A minibinder against a DUF4019 domain from Aureimonas

The target was a DUF4019 domain-containing protein from Aureimonas sp. Leaf324, and the sequence used may represent just one of its domains. The binder was an 81-residue miniprotein.

Target sequence: MLVRTTFVSFGQAIETGNYSMLRDLASPGFRKRYSEAGLEQALAPLREAALQFGDAVLVVPRINAFERKGEGLIEIAGVWPSSPRASRYRLVFQAGSGAWQLFGFEVSAADDGEHAKAPR

Starting binder sequence: SSEERLRYLKIFPPPKEEAERDRRRARRLARRILARGRNVLVYAPTEPDEDGFFPYLALVEAPPDVPVPPRPRRALEELLR

This is the structural model for those sequences.
């Protein structure tokens, strides 16, 4: 539930430029740190990459980890079957007024096992 | 068609200790991309917040022939430092 709602809100932002749904999910601290202009800047790479999250209601995300982090925070991590490549995600939620509020959001796309070469 | 790819996005830092870990991971990823001869565009604030965090950070892998504008280049230099 939380994962799908977050990705739907995220898809709304990158597909339409409407950040209100994402900000409505967020904790007060998140909203204070990110103006609409700040979110536009942070999300620009995703809009340019044409990642598609808009079909989130039709997709079952894979949850790989669920962890309490203390201080009323939880972390949910897993894989979202985005195009053109699946994304690893890590979401952090804060307990709020009867609901979990988005506190942190991380997405990455990297090849599994691509640690074979040691960079300098 | 552009072959730019989002490799990492963080838009709200967790507690300070985890933010430092996330930053180290992003740095290692950027170095791996550069070692393969590709460019990295970094989108981040030019200054950290009061706690030393960059409240958002994105890494986009790009072909080697794509010019890197001054702002993403400076942000990459800051990340690699």

The site combined a target strand, running from Phe103 to Ala109, with a helical surface that included Ala42, Pro45, Leu46 and Glu48. Phe30, Arg33 and Tyr34 formed another part of it. In the starting design, the binder's first strand paired with the target strand through backbone hydrogen bonds, while its second and third strands lay against the helical surface.

All structures and effects on binding described here were computed, and none was measured. Each mutant was made from the running best, initially the starting design, and compared with it. All mutations were in the binder.

The first mutant, Tyr8Gly, was predicted to destabilize the complex. Tyr8, in the binder's first strand, had rested against the target's Glu106 and formed a hydrogen bond to it. With glycine there, no reliable binding arrangement emerged. Glycine removes the side chain and also favors strand geometry poorly, so either lost contact or a looser backbone could have been responsible.

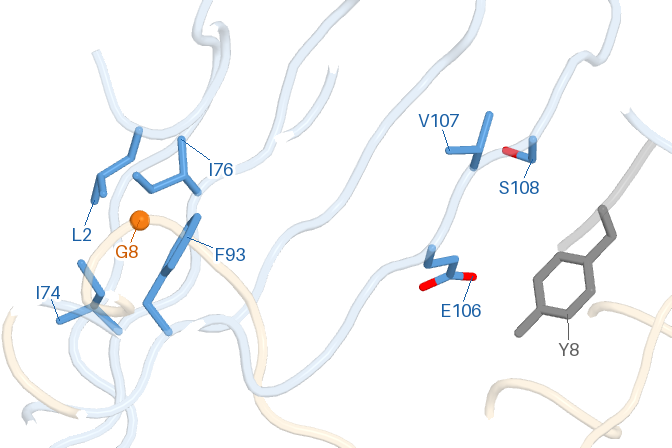
Tyr8Gly laid onto the earlier design's pose near target Glu106, Val107 and Ser108, with the old side chain gray, the new one orange and target residues blue. Here and below, any dashes link polar atoms that lie close in one sampled model; a bond that most other predictions lack is treated as absent in the text.

Ala58Ser was also predicted to destabilize the complex. The methyl group of Ala58, in the third strand, had sat against the target's Pro45, and the serine mutant could not be placed with confidence. A proline ring offers no hydrogen-bonding partner, so a hydroxyl here may have given up water without compensation.

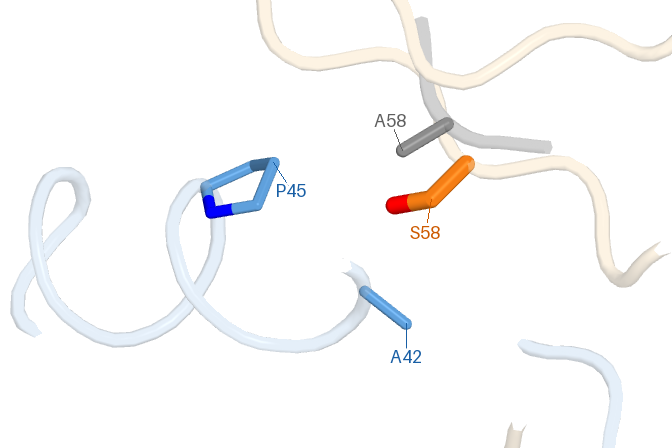
Ala58Ser laid onto the earlier design's pose, beside target Ala42 and Pro45.

Together, Tyr8Phe and Leu9Phe were predicted to stabilize the complex, and this mutant became the running best. Phe8 still lay against the target's Glu106, although the hydrogen bond was gone. Leu9 had touched the target's Leu46 and Phe105. Phe9 kept those contacts and the backbone hydrogen bond to Val107, and its packing extended to Ala42, Leu43 and Val107. The wider nonpolar contact was a possible benefit, but the comparison could not divide the credit between the mutations.

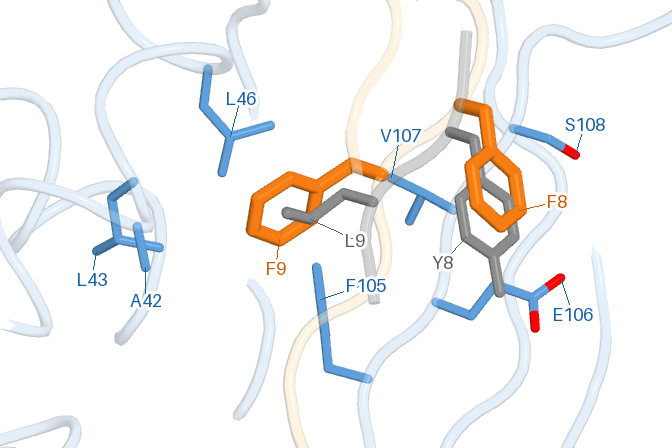
Tyr8Phe and Leu9Phe with target Ala42, Leu43, Leu46, Phe105, Glu106 and Val107.

A large destabilization was predicted for the combination of Ser2Trp, Ile11Trp and Phe12Leu, which yielded no dependable model of the complex. Ser2, in a loop, had made no lasting target contact. Ile11, in the first strand, had nestled among the target's Phe10, Phe30, Tyr34 and Phe105 while hydrogen bonding to the Phe105 backbone. Phe12, in the following loop, had covered the target's Phe30 and Leu102 through Phe105. Tryptophan may have overfilled the aromatic cluster, or leucine may have covered too little surface, but neither was tested alone.

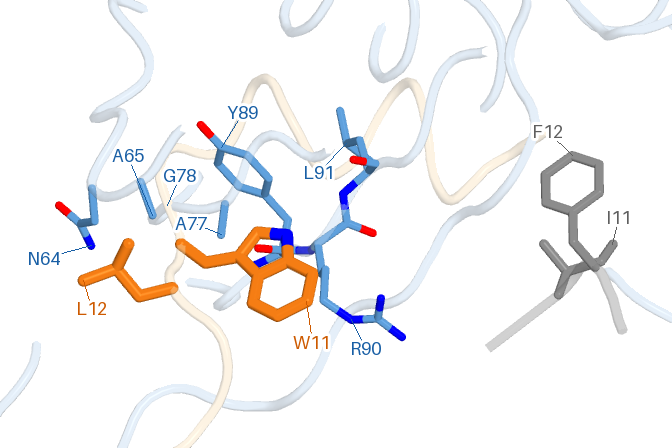
Ile11Trp and Phe12Leu laid onto the earlier design's pose, with target residues including Tyr89, Arg90 and Leu91.

The single mutation Glu4Val was predicted to stabilize the complex and was carried forward. Glu4, in the loop before the first strand, had placed a negative charge near the target's Glu48. Valine instead made close contact with that residue, so relief of repulsion was a likely explanation. Elsewhere, binder Glu3 gained a salt bridge to target Arg85, binder Leu6 gained a backbone hydrogen bond to target Ala109, and binder Asp22 no longer lay near the like charge of target Glu106.

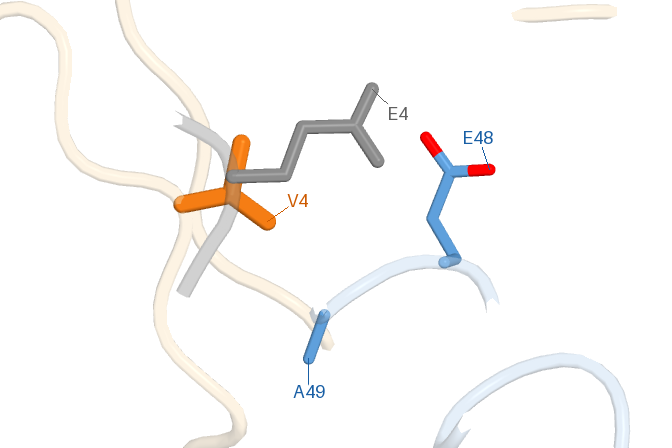
Glu4Val beside target Glu48 and Ala49.

Combining Lys10Glu, Phe12Asp and Arg71Ile was predicted to destabilize the complex greatly, and the binder's position became uncertain. Lys10, in the first strand, had been near the target's Arg90, so reversing its charge might have relieved a repulsion. However, the target's acidic Glu106 was also nearby. Aspartate at position 12 replaced a ring that had covered a largely nonpolar patch, where a charge would be costly to bury. Arg71, in the second helix, had only grazed target Gln41. The aspartate was a plausible culprit, though its effect was not isolated.

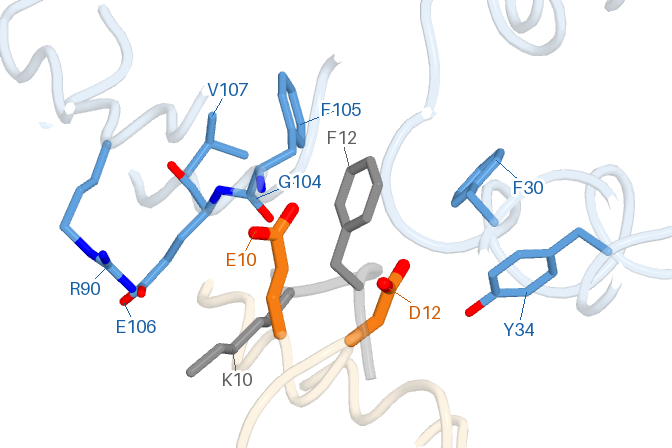
Lys10Glu and Phe12Asp laid onto the earlier design's pose, near target Phe30, Tyr34, Arg90, Phe105 and Glu106.

Phe12Trp with Val60Thr was likewise predicted to be strongly destabilizing, leaving no trustworthy placement of the binder. Tryptophan enlarged the ring that had lain on the target's Phe30 and Leu102 through Phe105. Threonine put a hydroxyl into the third strand, where Val60 had touched the target's Pro45. This echoed Ala58Ser, another polar substitution facing the same proline, but either mutation could have contributed.

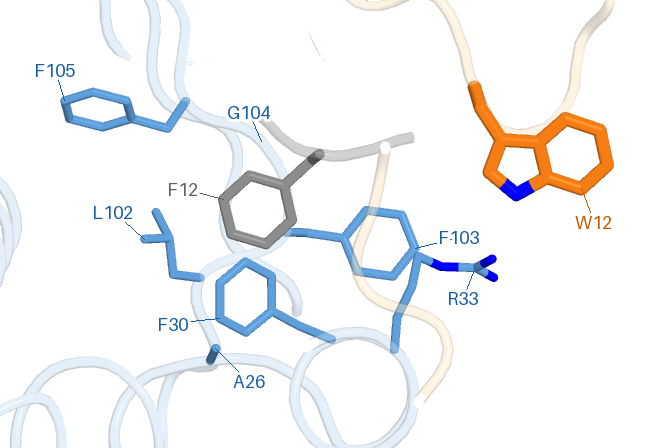
Phe12Trp laid onto the earlier design's pose, near target Phe30, Arg33, Leu102, Phe103 and Phe105.

Val60Ile left the predicted stability about the same and was not retained. Isoleucine preserved the contact with the target's Pro45 and also reached Glu48 and Ala49. The position apparently had room for a slightly larger nonpolar group, but the extra contact brought no clear benefit.

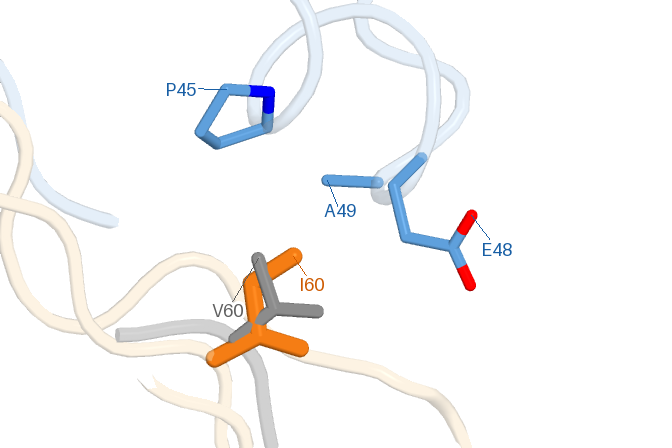
Val60Ile against target Pro45, Glu48 and Ala49.

Phe9Leu, which restored the original residue, was predicted to stabilize the complex and gave the new running best. Phe9 had been touching the target's Pro45, Leu46, Phe105 and Val107. Leucine packed only against Leu46, while keeping the backbone hydrogen bond to Val107. Meanwhile, the binder's Arg5, Leu6 and Phe12 gained contacts with target Ala109, Val107 and Arg90, respectively, and its Phe8 and Phe12 drew away from target Glu106 and Phe30. The smaller side chain may have let the strand settle differently. This result also cast doubt on Phe9 as the source of the earlier gain, although Glu4Val had since changed the background.

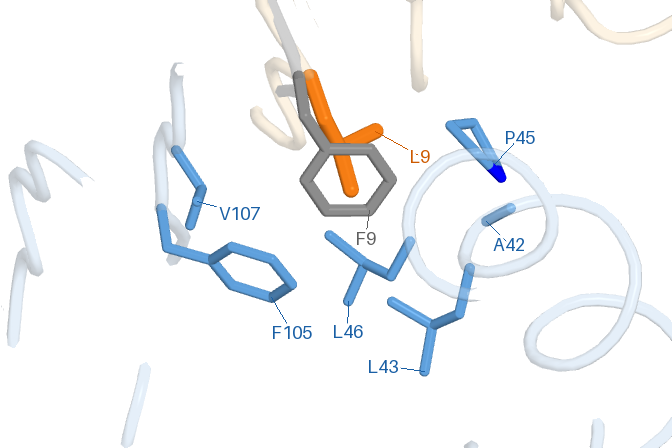
Phe9Leu among target Pro45, Leu46, Phe105 and Val107.

No appreciable change in stability was predicted for Pro45Ser, a mutation of the binder's own Pro45, and it was set aside. Neither residue at this loop position made a persistent target contact. Binder Val60 gained a contact with target Glu48, without evident advantage.

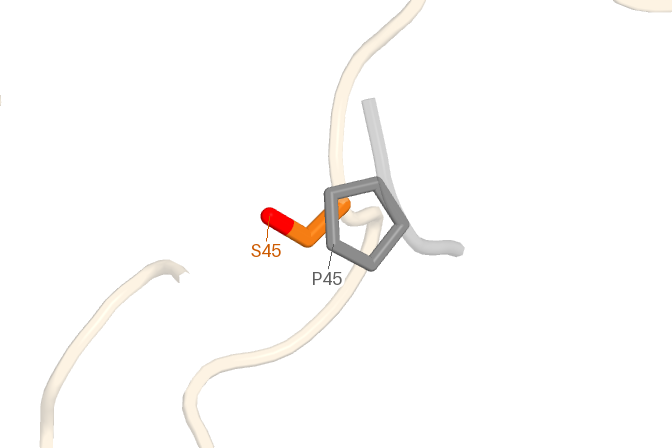
Pro45Ser in the binder, with no target residue close enough to be drawn.

The mutant Tyr56Ala was predicted to destabilize the complex. Tyr56, in the third strand, had rested on the target's Ala42, and alanine did so too. The contacts therefore did not explain the loss, although a methyl group may have covered less surface or supported the binder's sheet less well.

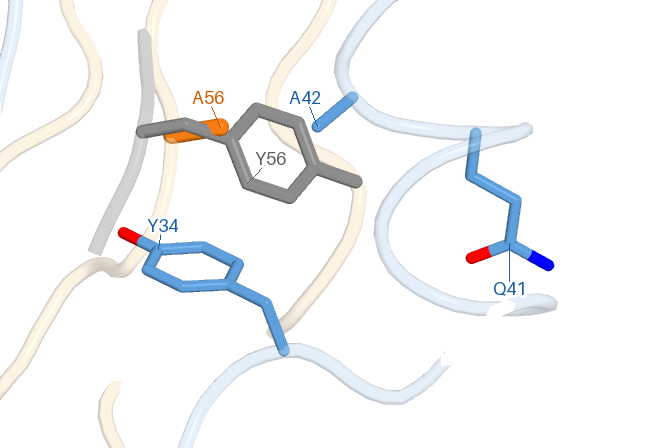
Tyr56Ala near target Tyr34, Gln41 and Ala42.

Pro14Ser, Tyr56Asn and Pro64Arg together were predicted to stabilize the complex, and all were carried forward. Positions 14 and 64 were in loops and had no steady hold on the target before or after. Asn56 maintained the contact with target Ala42, and binder Val4 newly touched target Ala49. These small differences gave no clear explanation, and no single mutation could be credited. Position 56 evidently did not require an aromatic ring in this background.

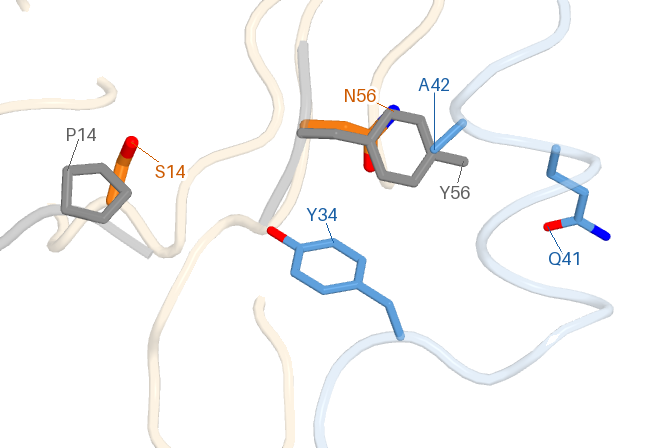
Tyr56Asn and Pro14Ser, with target Tyr34, Gln41 and Ala42.

For Tyr43Leu, the prediction was a severe destabilization of the complex. Tyr43, in the second strand, had lain over the target's Ala44 and Pro45, whereas the leucine mutant had no well-defined bound position. Aromatic faces stack favorably against proline rings, and a branched aliphatic side chain probably could not reproduce that fit.

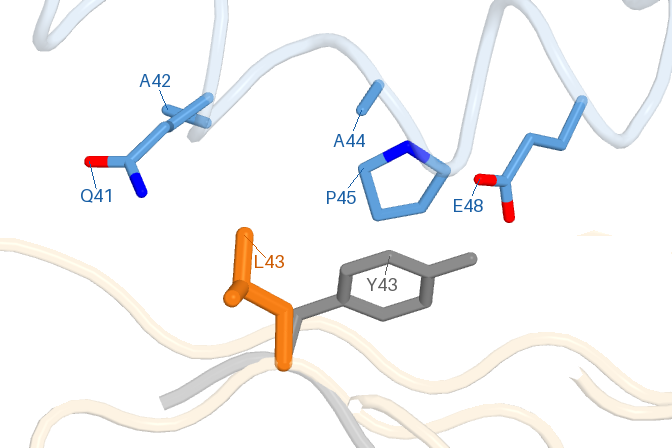
Tyr43Leu near target Ala42, Ala44, Pro45 and Glu48.

The pair Leu6Phe and Phe8Tyr was predicted to destabilize the complex markedly. In the first strand, Leu6 had touched the target's Val107 and Ser108, and Phe6 extended this packing to Leu46, Leu51 and Ala109. Phe8 had only brushed target Val107 and Ser108, whereas Tyr8 restored packing and a hydrogen bond with Glu106. However, the backbone hydrogen bond to target Ala109 passed from binder position 6 to Arg7. The binder also lost the Glu3 salt bridge to target Arg85 and the packing of Val4 and Arg5 on target Glu48 and Ala109. The local gains may have come at the price of displacing the binder's N-terminal segment, though neither mutation could be singled out.

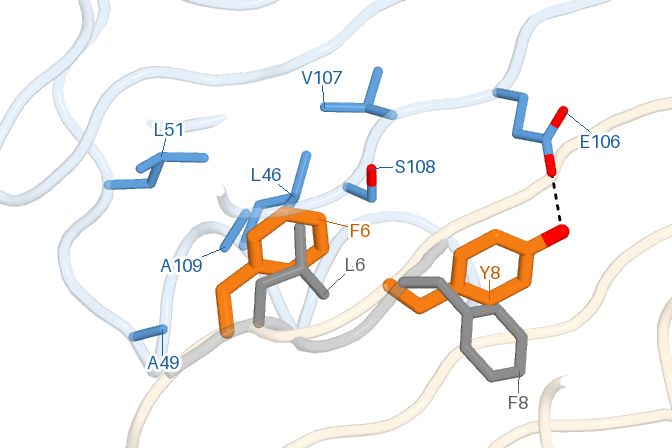
Leu6Phe and Phe8Tyr with target Leu46, Leu51, Glu106, Val107, Ser108 and Ala109.

With Asp51Trp, the predicted stability was essentially unchanged, and the running best stood. Asp51, in a binder loop, had made only glancing contact with the target's Arg33. Tryptophan lay against both Lys32 and Arg33, but contact with such flexible side chains may have been worth little.

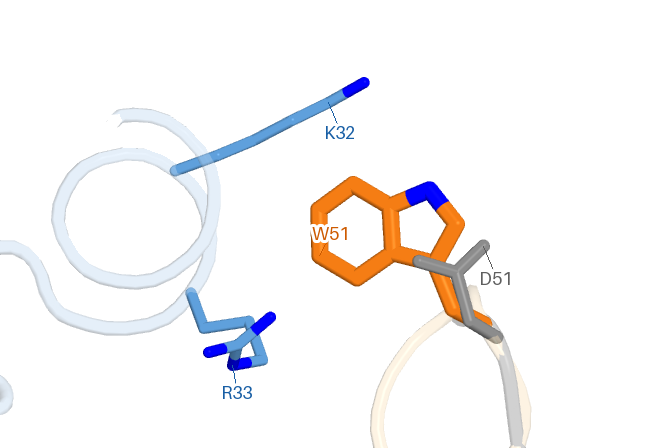
Asp51Trp beside target Lys32 and Arg33.

Asp51Glu was similarly predicted to be neutral and was not kept. The longer acidic side chain formed salt bridges with the target's Lys32 and Arg33. Ion pairs at a protein surface compete with water, which could explain why they offered no more than the tryptophan had.

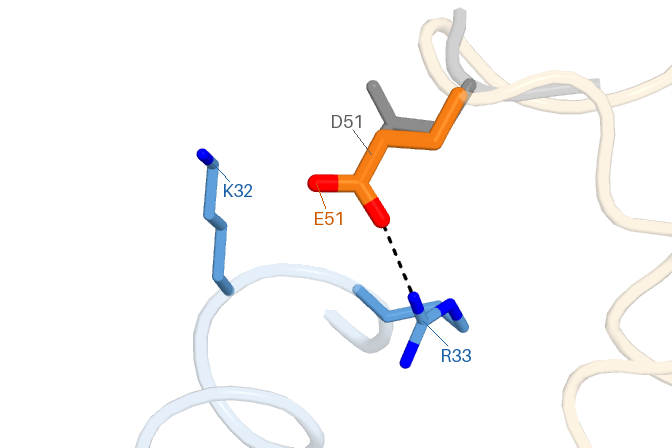
Asp51Glu beside target Lys32 and Arg33.

Ile11Leu with Phe12Trp made little difference to the predicted stability and was not adopted. Leu11 preserved the packing on the target's Phe30, Tyr34 and Phe105 and the backbone hydrogen bond to Phe105, but lost Ala42. Trp12 retained a backbone hydrogen bond to target Tyr34 and contacts with Val92, Gly104 and Phe105, while losing Phe103 and Glu106. Binder Leu9 gained contact with target Phe105, and binder Arg71 gained a hydrogen bond to target Gln41. Tryptophan was thus tolerated at position 12 here, which pointed toward Val60Thr in the earlier pairing, although the backgrounds differed.

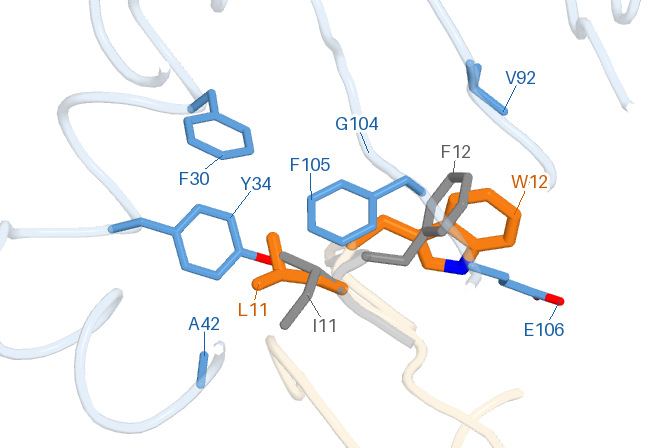
Ile11Leu and Phe12Trp among target Phe30, Tyr34, Ala42, Val92, Gly104 and Phe105.

The best design overall was the mutant that introduced Pro14Ser, Tyr56Asn and Pro64Arg, and it also carried Glu4Val and Tyr8Phe. Its interface was modelled with confidence, and its complex was predicted to be far more stable than that of the starting design.

Final binder sequence: SSEVRLRFLKIFPSPKEEAERDRRRARRLARRILARGRNVLVYAPTEPDEDGFFPNLALVEAPRDVPVPPRPRRALEELLR

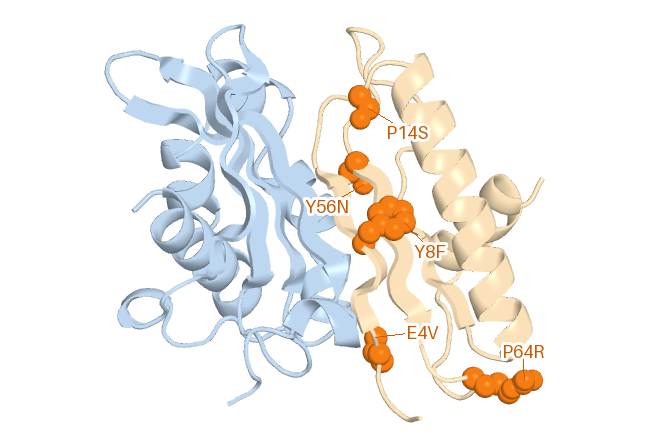
The whole final complex, with the target pale blue, the binder pale orange and the side chains that differ from the start as orange spheres.

The predictions favored a binder strand paired with the target's backbone at Phe105, Val107 and Ala109. Along it, they favored leucine at binder positions 6 and 9, phenylalanine at 8, isoleucine or leucine at 11, and an aromatic residue at 12 in the adjoining loop. Over the target's Pro45, they favored the ring of binder Tyr43, with nonpolar Ala58 and valine or isoleucine at 60. Beside the target's Glu48, uncharged valine at binder position 4 was preferred to glutamate. The single mutations to avoid were glycine at 8, leucine at 43, alanine at 56 and serine at 58, while added bulk at 6 or 11, a charge at 12 and a hydroxyl at 60 were suspect only from combined mutants. Extra contacts at the rim, even salt bridges, brought no clear predicted gain.